The target was a sporulation initiation factor Spo0A C-terminal domain-containing protein from Evtepia sp.

Target sequence: MGDRAEQMLRQWGVPPNYVGYAYLLDAADLFRQGVAPSPQLFETIAQRHGKRGFQVRKGMANVAKYLRTTAMGQAWRREQGRLLSHWDVIFLLWGAVGKGQP

Starting nanobody, numbered sequentially along the chain: QVQLQESGGGLVQPGGSLRLSCAASGSTISDNFLGWYRQAPGKQRELVAAILASGIAQYADSVKGRFTISRDNAKNTVYLQMNSLKPEDTAVYYCTATDEETDEQYWGQGTQVTVSS

Here is the predicted structure of the unmutated complex.
Amino acid sequence: MGDRAEQMLRQWGVPPNYVGYAYLLDAADLFRQGVAPSPQLFETIAQRHGKRGFQVRKGMANVAKYLRTTAMGQAWRREQGRLLSHWDVIFLLWGAVGKGQP
Amino acid sequence: QVQLQESGGGLVQPGGSLRLSCAASGSTISDNFLGWYRQAPGKQRELVAAILASGIAQYADSVKGRFTISRDNAKNTVYLQMNSLKPEDTAVYYCTATDEETDEQYWGQGTQVTVSS
Repeated sequence: MGDRAEQMLRQWGVPPNYVGYAYLLDAADLFRQGVAPSPQLFETIAQRHGKRGFQVRKGMANVAKYLRTTAMGQAWRREQGRLLSHWDVIFLLWGAVGKGQP
Repeated sequence: QVQLQESGGGLVQPGGSLRLSCAASGSTISDNFLGWYRQAPGKQRELVAAILASGIAQYADSVKGRFTISRDNAKNTVYLQMNSLKPEDTAVYYCTATDEETDEQYWGQGTQVTVSS
């Protein structure tokens, strides 16, 4: 799959074996369908996997924790004055692939 | 508890501009990501723009280059500058604030924007 979401996750260095990798790809698919980032996102993705929303959130949070150890995450903290969060990752992805269509 | 109050909506001709404001009270919004959503009749609510606590802004493709979101944490306020308005931008616009740690989300009452000759 040569889509922009997977390209971005690979460029960021997100390990494909993190469960959050798959959850973020699911989020990107929902964004392309016009679903916007919101806390409901976790529940929607969770239904696809027979999970709870908090498990999806945790999976994405673990990706953000990993990225904090990389040059990207360290630059983020220096430039933005705060640690990279799962919401930062979600919105970066939405901005790249999500196209809210009227 | 955060209360959000939108203002600045109205009727405007195509090609015109409006600036929406959303003042928050009850708590500071400096740790929240802030968003503007819109909903046209018969359409799903869509996120138009968001500005994170970090200050990073992201936009829906339909408004990139025309709309600008900004925040003034000292005034506890978020803004949406809307330029080059089109009839397709006609909608009720809602301000939101979401706590980045707890995911708790607050909504304003909405303000109508109508773009028509």

Every structure and binding outcome described here was predicted by computation, not measured.

## Round 1

The binder mutations Phe33Leu/Tyr59Thr changed CDR1 and CDR2. Phe33 had rested against the target's Trp87 and Phe91, while Tyr59 only grazed its Trp94. Seemingly, the variant's predicted affinity was far lower than that of the starting design, which remained the reference. No reliable pose emerged. Leucine may have covered the aromatic pair poorly, but the two mutations could not be judged separately.

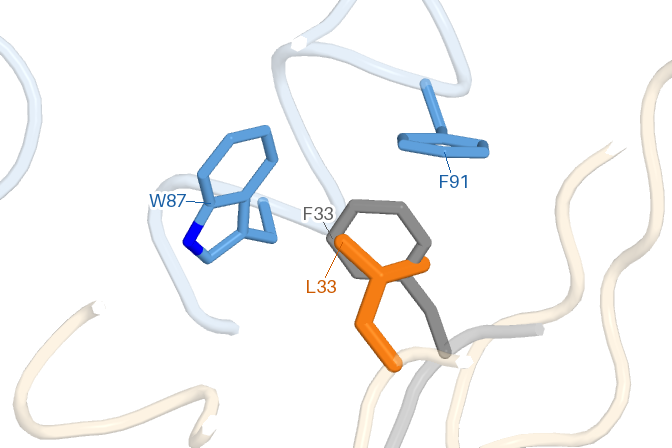
Phe33Leu beside the target's Trp87 and Phe91, with the old side chain gray, the new one orange and target residues blue. Throughout, dashed lines are the polar contacts of just the one model drawn; only those that persist from model to model count as bonds in the text.

## Round 2

Gln105Leu replaced a CDR3 glutamine that made only glancing contact with the target's Pro39. Relative to the reference, it greatly weakened the predicted association and was dropped. The complex could not be modelled with confidence, and so slight an original contact did not explain the loss.

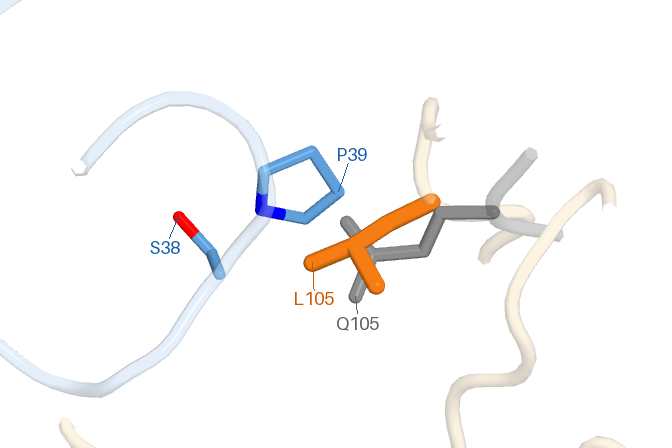
Gln105Leu, overlaid on the earlier design's pose, near the target's Ser38 and Pro39.

## Round 3

Ala50Trp enlarged a CDR2 residue whose methyl group lay against the target's Phe91. Applied to this binder, it was predicted to be highly detrimental and was discarded. No dependable pose was found. Probably a space suited to alanine could not hold an indole ring.

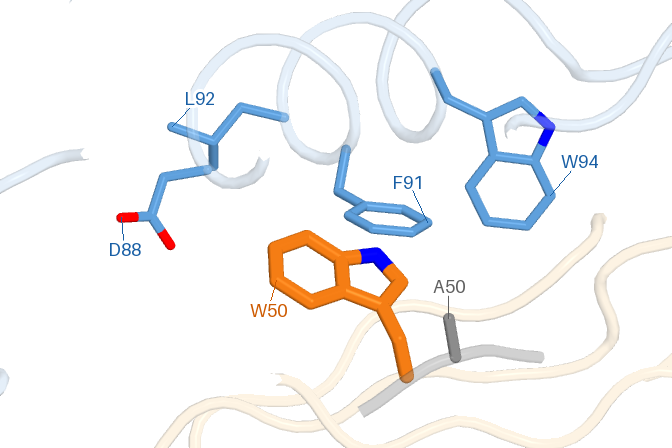
Ala50Trp with the target's Asp88, Phe91, Leu92 and Trp94.

## Round 4

Gln58Ser shortened a CDR2 side chain that had leaned on the target's Phe91 and Trp94. The variant's computed affinity was far below that of the reference, which stood. Its placement on the target was uncertain. Glutamine can lay its methylene groups against aromatic rings, and serine likely lacked the reach to do so.

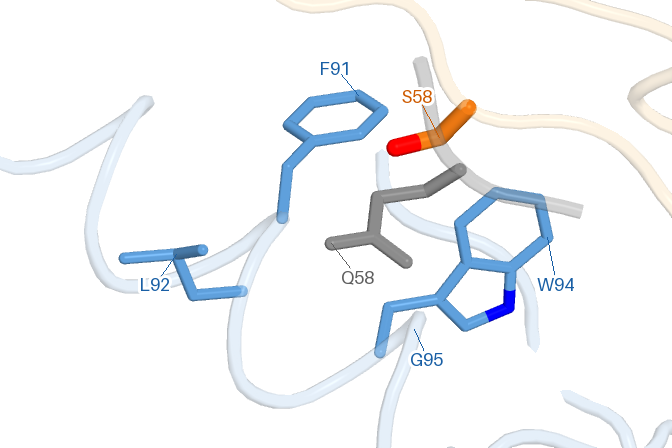
Gln58Ser with the target's Phe91, Leu92, Trp94 and Gly95.

## Round 5

Gln58Leu/Thr98Ile made two polar positions hydrophobic. Gln58 had contacted the target's Phe91 and Trp94, and Thr98, in CDR3, its Pro39. Together the mutations strengthened the predicted association, and this variant became the reference.

Leu58 kept the same partners, while Ile98 reached Trp87 and Phe91 as well as Pro39. The binder's Asp103 gained a hydrogen bond to the target's His86, and its Glu101 lost a backbone hydrogen bond to Arg57. Better nonpolar coverage of the target's helical aromatic patch plausibly explained the gain, though neither mutation could claim it alone.

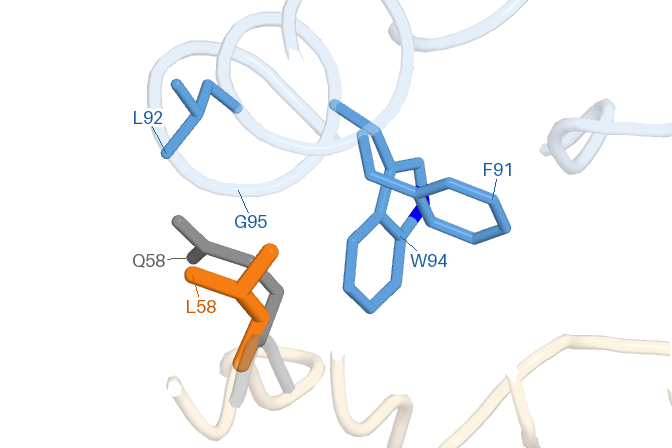
Gln58Leu with the target's Phe91, Leu92, Trp94 and Gly95.

## Round 6

Asp99Glu lengthened an acidic CDR3 residue that scarcely met the target's Trp87. It was predicted to be beneficial for binding and was carried forward into the new reference. Glu99 remained just as peripheral, but the neighboring Glu100 gained a hydrogen bond to the target's Ser85. The benefit may therefore have been indirect, through a small adjustment of the loop.

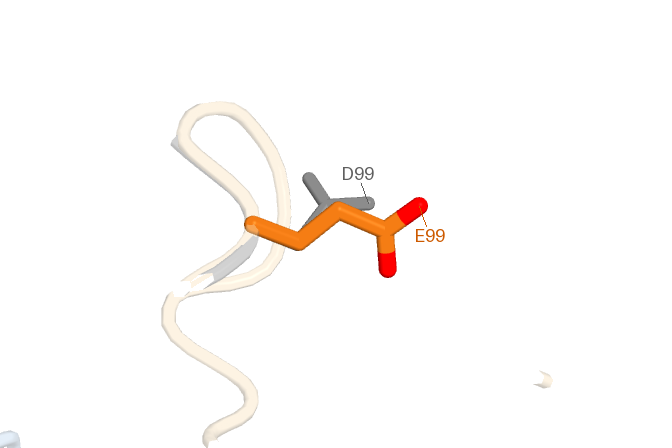
Asp99Glu, with no target residue close enough to be drawn.

## Round 7

Phe33Ile/Ala53Ile put isoleucine into both CDR1 and CDR2. Phe33 had by then been touching the target's Trp87, Asp88 and Phe91, and Ala53 its loop residue Arg82. The variant's modelled affinity was higher, so it replaced the reference.

Ile33 retained the aromatic contacts without touching Asp88, and Ile53 lay against Arg82, although the binder's Asp31 lost its salt bridge to that arginine. Isoleucine's shape may have suited position 33, or the larger residue at 53 may have covered more of the arginine's aliphatic stem. The pair was not separated.

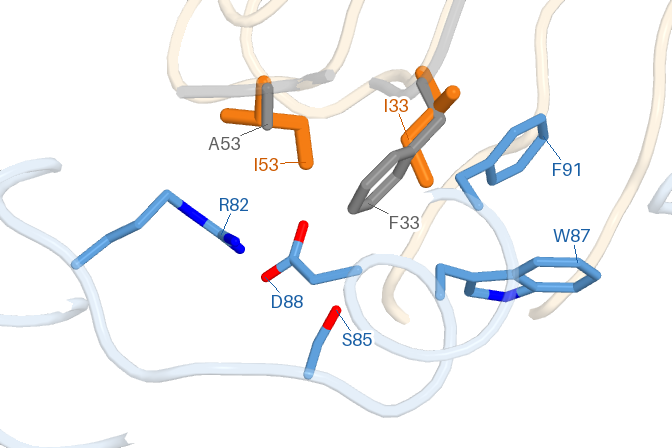
Phe33Ile/Ala53Ile with the target's Arg82, Ser85, Trp87, Asp88 and Phe91.

## Round 8

Ser54Thr/Tyr59Phe added a methyl group and removed a hydroxyl in CDR2. Ser54 had touched the target's Gln80, and Tyr59 had brushed its Trp94. The pair left the predicted association essentially unaltered, and the reference was kept. Thr54 also reached Trp76, Phe59 stayed marginal, and the binder's Asp31 regained its salt bridge with Arg82. Evidently, added contacts did not guarantee a better prediction.

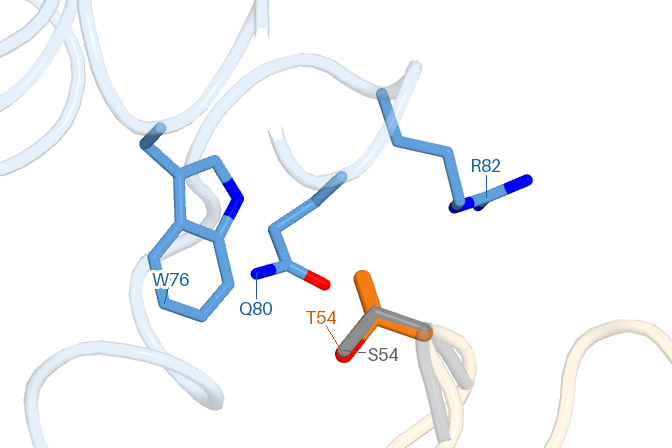
Ser54Thr with the target's Trp76, Gln80 and Arg82.

## Round 9

Ile98Leu moved the branch point of a CDR3 side chain seated on the target's Trp87 and Phe91. It was predicted to be roughly neutral for binding and was not adopted. Leu98 held both contacts and added Pro39, while the binder's Asp103 lost its hydrogen bond to His86. The site seemed to accept either shape of a medium-sized aliphatic residue.

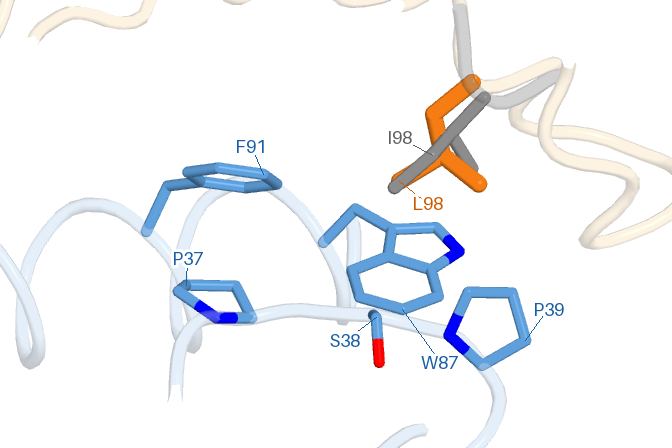
Ile98Leu with the target's Pro37, Ser38, Pro39, Trp87 and Phe91.

## Round 10

Ile33Glu/Ser54Tyr replaced the isoleucine on the target's Trp87 and Phe91 and the serine at its Gln80. The variant's expected affinity was much lower, and the reference stayed. No trustworthy pose was obtained. A carboxylate against aromatic rings, close to the target's acidic Asp88, would probably be costly, though the tyrosine could also have contributed.

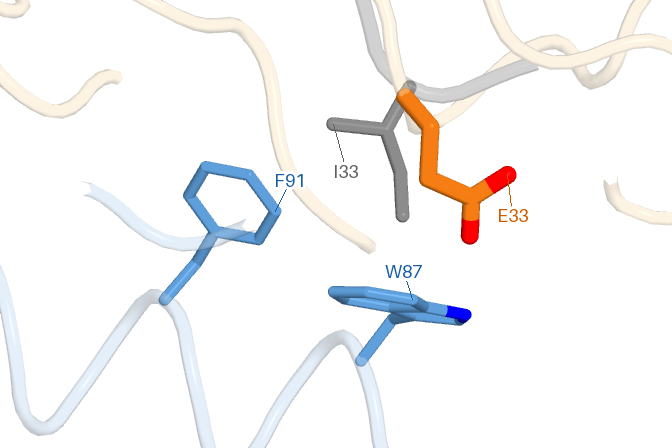
Ile33Glu, overlaid on the earlier design's pose, beside the target's Trp87 and Phe91.

## Round 11

Ile56Glu/Glu100Pro altered CDR2 and CDR3. Ile56 had nestled against the target's Trp76 and Gln80. Glu100 had formed a salt bridge with its Arg82 and a hydrogen bond with Ser85, despite lying near Asp88. The mutations sharply weakened the predicted association and were set aside.

Glu56 merely skimmed Leu92, and Pro100 had only faint contact with Ser85, His86 and Trp87. Losing a hydrophobic contact and a polar anchor together was the likely cause, in unknown proportions.

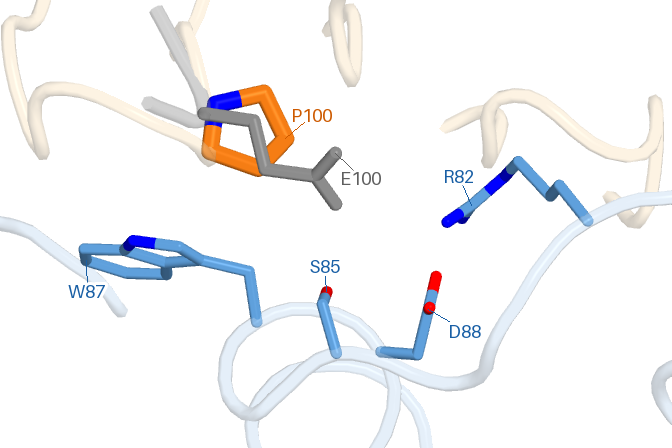
Glu100Pro with the target's Arg82, Ser85, Trp87 and Asp88.

## Round 12

Ala50Val/Glu100Lys enlarged the alanine facing the target's Phe91 and reversed the charge that had paired with its Arg82. The combination was predicted to be detrimental to binding and was not kept. Val50 still touched Phe91, but Lys100 brought positive charge near Arg82, and the Ser85 hydrogen bond was gone. Repulsion was a reasonable explanation, although crowding by valine could not be excluded.

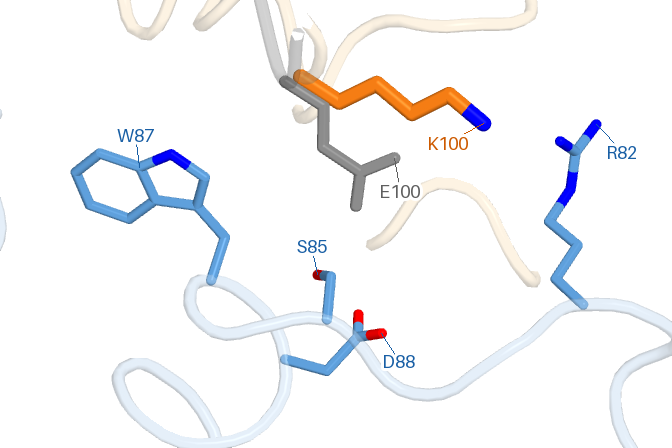
Glu100Lys with the target's Arg82, Ser85, Trp87 and Asp88.

## Round 13

Ile56Pro changed only the CDR2 residue lying on the target's Trp76 and Gln80. The variant's computed affinity was lower than that of the reference, so isoleucine was retained. Pro56 touched the same residues, and contacts alone did not account for the drop. Proline may have offered less nonpolar surface or constrained the backbone unfavorably.

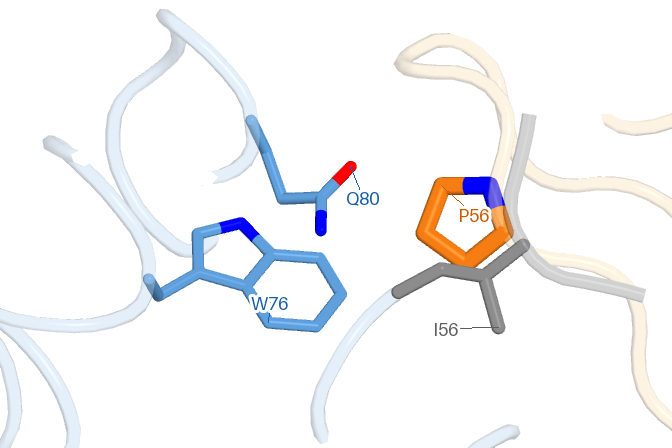
Ile56Pro with the target's Trp76 and Gln80.

## Round 14

Ile33Tyr/Leu52Asn introduced polar groups at two aliphatic positions. Ile33 had contacted the target's Trp87 and Phe91, and Leu52, in CDR2, its Trp76 and Phe91. Relative to the reference, the pair greatly weakened the predicted association and was rejected.

Tyr33 kept the aromatic contacts and hydrogen-bonded to Arg82, Ser85 and Asp88, but the binder's Glu100 lost its bonds to Arg82 and Ser85. Asn52 left Phe91 and hardly reached Trp76. The tyrosine may simply have taken over Glu100's partners while the asparagine gave up hydrophobic packing.

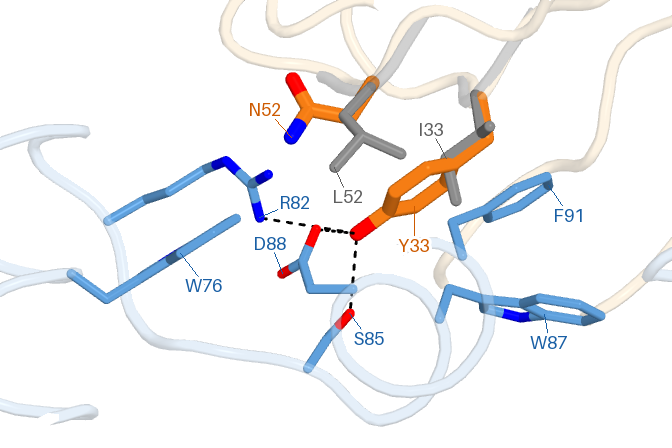
Ile33Tyr/Leu52Asn with the target's Trp76, Arg82, Ser85, Trp87, Asp88 and Phe91.

## Round 15

Ser54Tyr, this time alone, replaced the small CDR2 residue beside the target's Gln80. It was predicted to be detrimental, and the reference was unchanged. Tyr54 touched Arg82 as well as Gln80, so lost contact was not the explanation; its bulk perhaps fitted poorly. The decline was milder than in round 10, suggesting that Ile33Glu had added harm of its own.

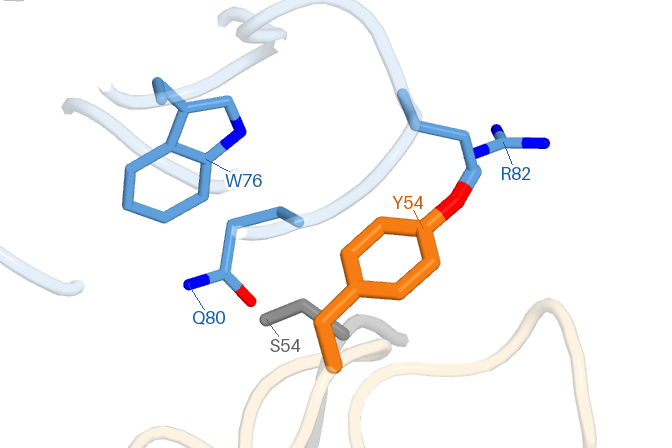
Ser54Tyr with the target's Trp76, Gln80 and Arg82.

## Round 16

Tyr59Trp enlarged the CDR2 ring at the fringe of the target's Trp94. The variant's modelled affinity was about the same, and the reference kept its tyrosine. Trp59 only grazed Trp94 and Lys99. Together with round 8, this suggested that the choice among aromatic residues mattered little here.

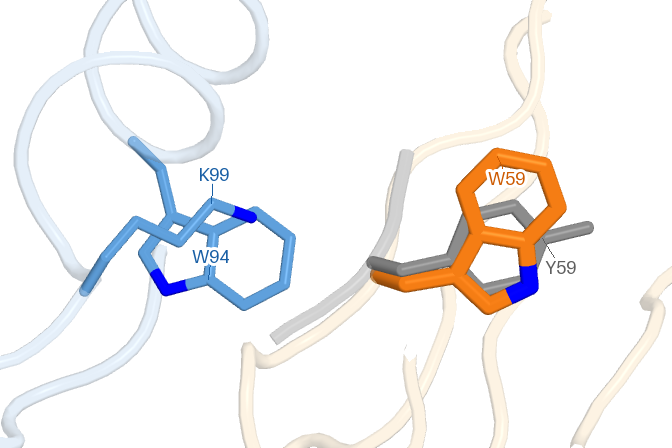
Tyr59Trp with the target's Trp94 and Lys99.

## Round 17

Ile33Met/Ser54Lys placed longer, flexible side chains where isoleucine had met the target's Trp87 and Phe91 and serine its Gln80. The mutations weakened the predicted association and were not carried forward. Met33 kept both rings and also touched Asp88, while Lys54 stayed on Gln80. The contacts gave no clear reason, though greater flexibility or a positive charge in the neighborhood of Arg82 might have been responsible.

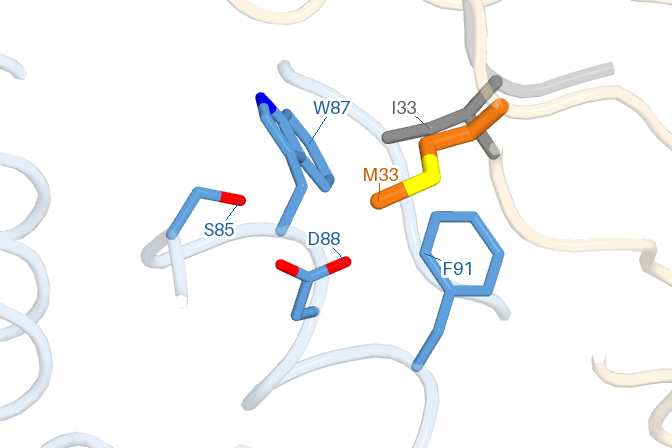
Ile33Met with the target's Ser85, Trp87, Asp88 and Phe91.

## Round 18

Leu58Gln/Ile98Asn put amides at two positions around the target's Phe91. Leu58 had also touched its Trp94, and Ile98 its Trp87. The pair was predicted to be strongly detrimental, leaving the reference in place.

Gln58 slipped off Phe91 to lie against Leu92, Trp94 and Gly95, and Asn98 made only marginal contact with Pro37 and Phe91. The binder's Asp103 lost its hydrogen bond to His86. Mirroring round 5, the result suggested that this patch preferred nonpolar partners.

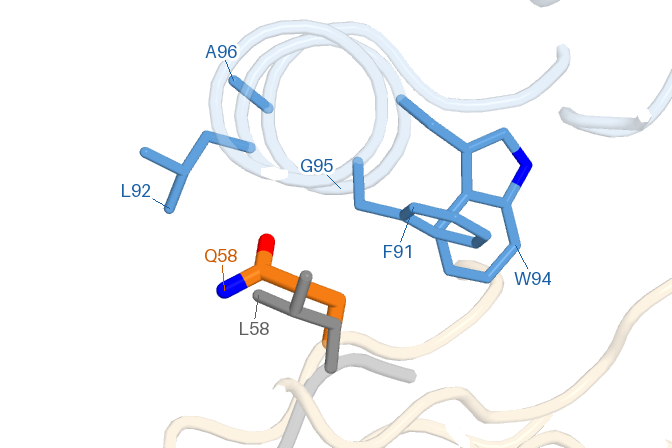
Leu58Gln with the target's Phe91, Leu92, Trp94, Gly95 and Ala96.

## The final design

The best design was the reference established in round 7, carrying Phe33Ile/Ala53Ile/Gln58Leu/Thr98Ile/Asp99Glu. It was predicted to bind far better than the starting nanobody, and its interface was modelled with confidence.

Final sequence: QVQLQESGGGLVQPGGSLRLSCAASGSTISDNILGWYRQAPGKQRELVAAILISGIALYADSVKGRFTISRDNAKNTVYLQMNSLKPEDTAVYYCTAIEEETDEQYWGQGTQVTVSS

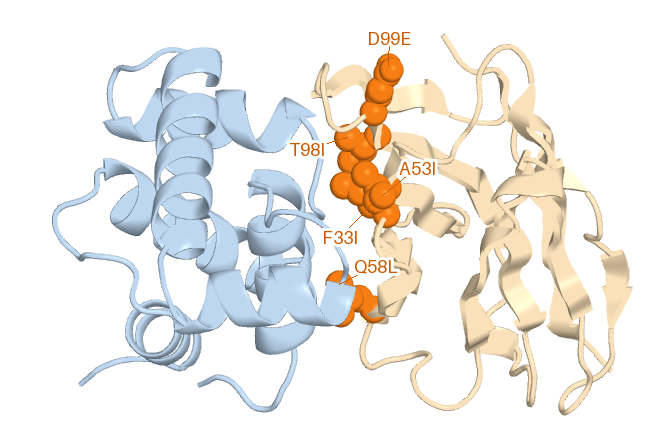
The whole final complex, with the target pale blue, the binder pale orange and side chains that differ from the start shown as orange spheres.

## What this target wants

Above all, the predictions favored nonpolar cover for the target's helical Trp76, Trp87, Phe91 and Trp94. The binder supplied it with Ile33, Leu52, Ile56, Leu58 and isoleucine or leucine at 98, supported by framework Leu47 and Ala60. Shape appeared to matter too, since variants with leucine or methionine at 33 fared worse, albeit alongside other mutations. Small residues were favored at 50 and 54, while position 59 accepted any of the three aromatics tried.

Around this patch, the modelled complex relied on complementary polar groups. The binder's Glu100 paired with the target's Arg82 and Ser85, Asp103 with Arg57, His86 and Trp87, and framework Tyr37 with the backbone of Pro37. Ile53 lay along Arg82, and the predictions preferred Glu99 and Gln105 despite their limited contact.

The predictions argued against bulky rings at 50 or 54, serine at 58, proline at 56 and leucine at 105. Combinations that placed charged or polar groups at 33, 52, 56 or 98, or removed the acid at 100, were also disfavored, even when new contacts appeared elsewhere.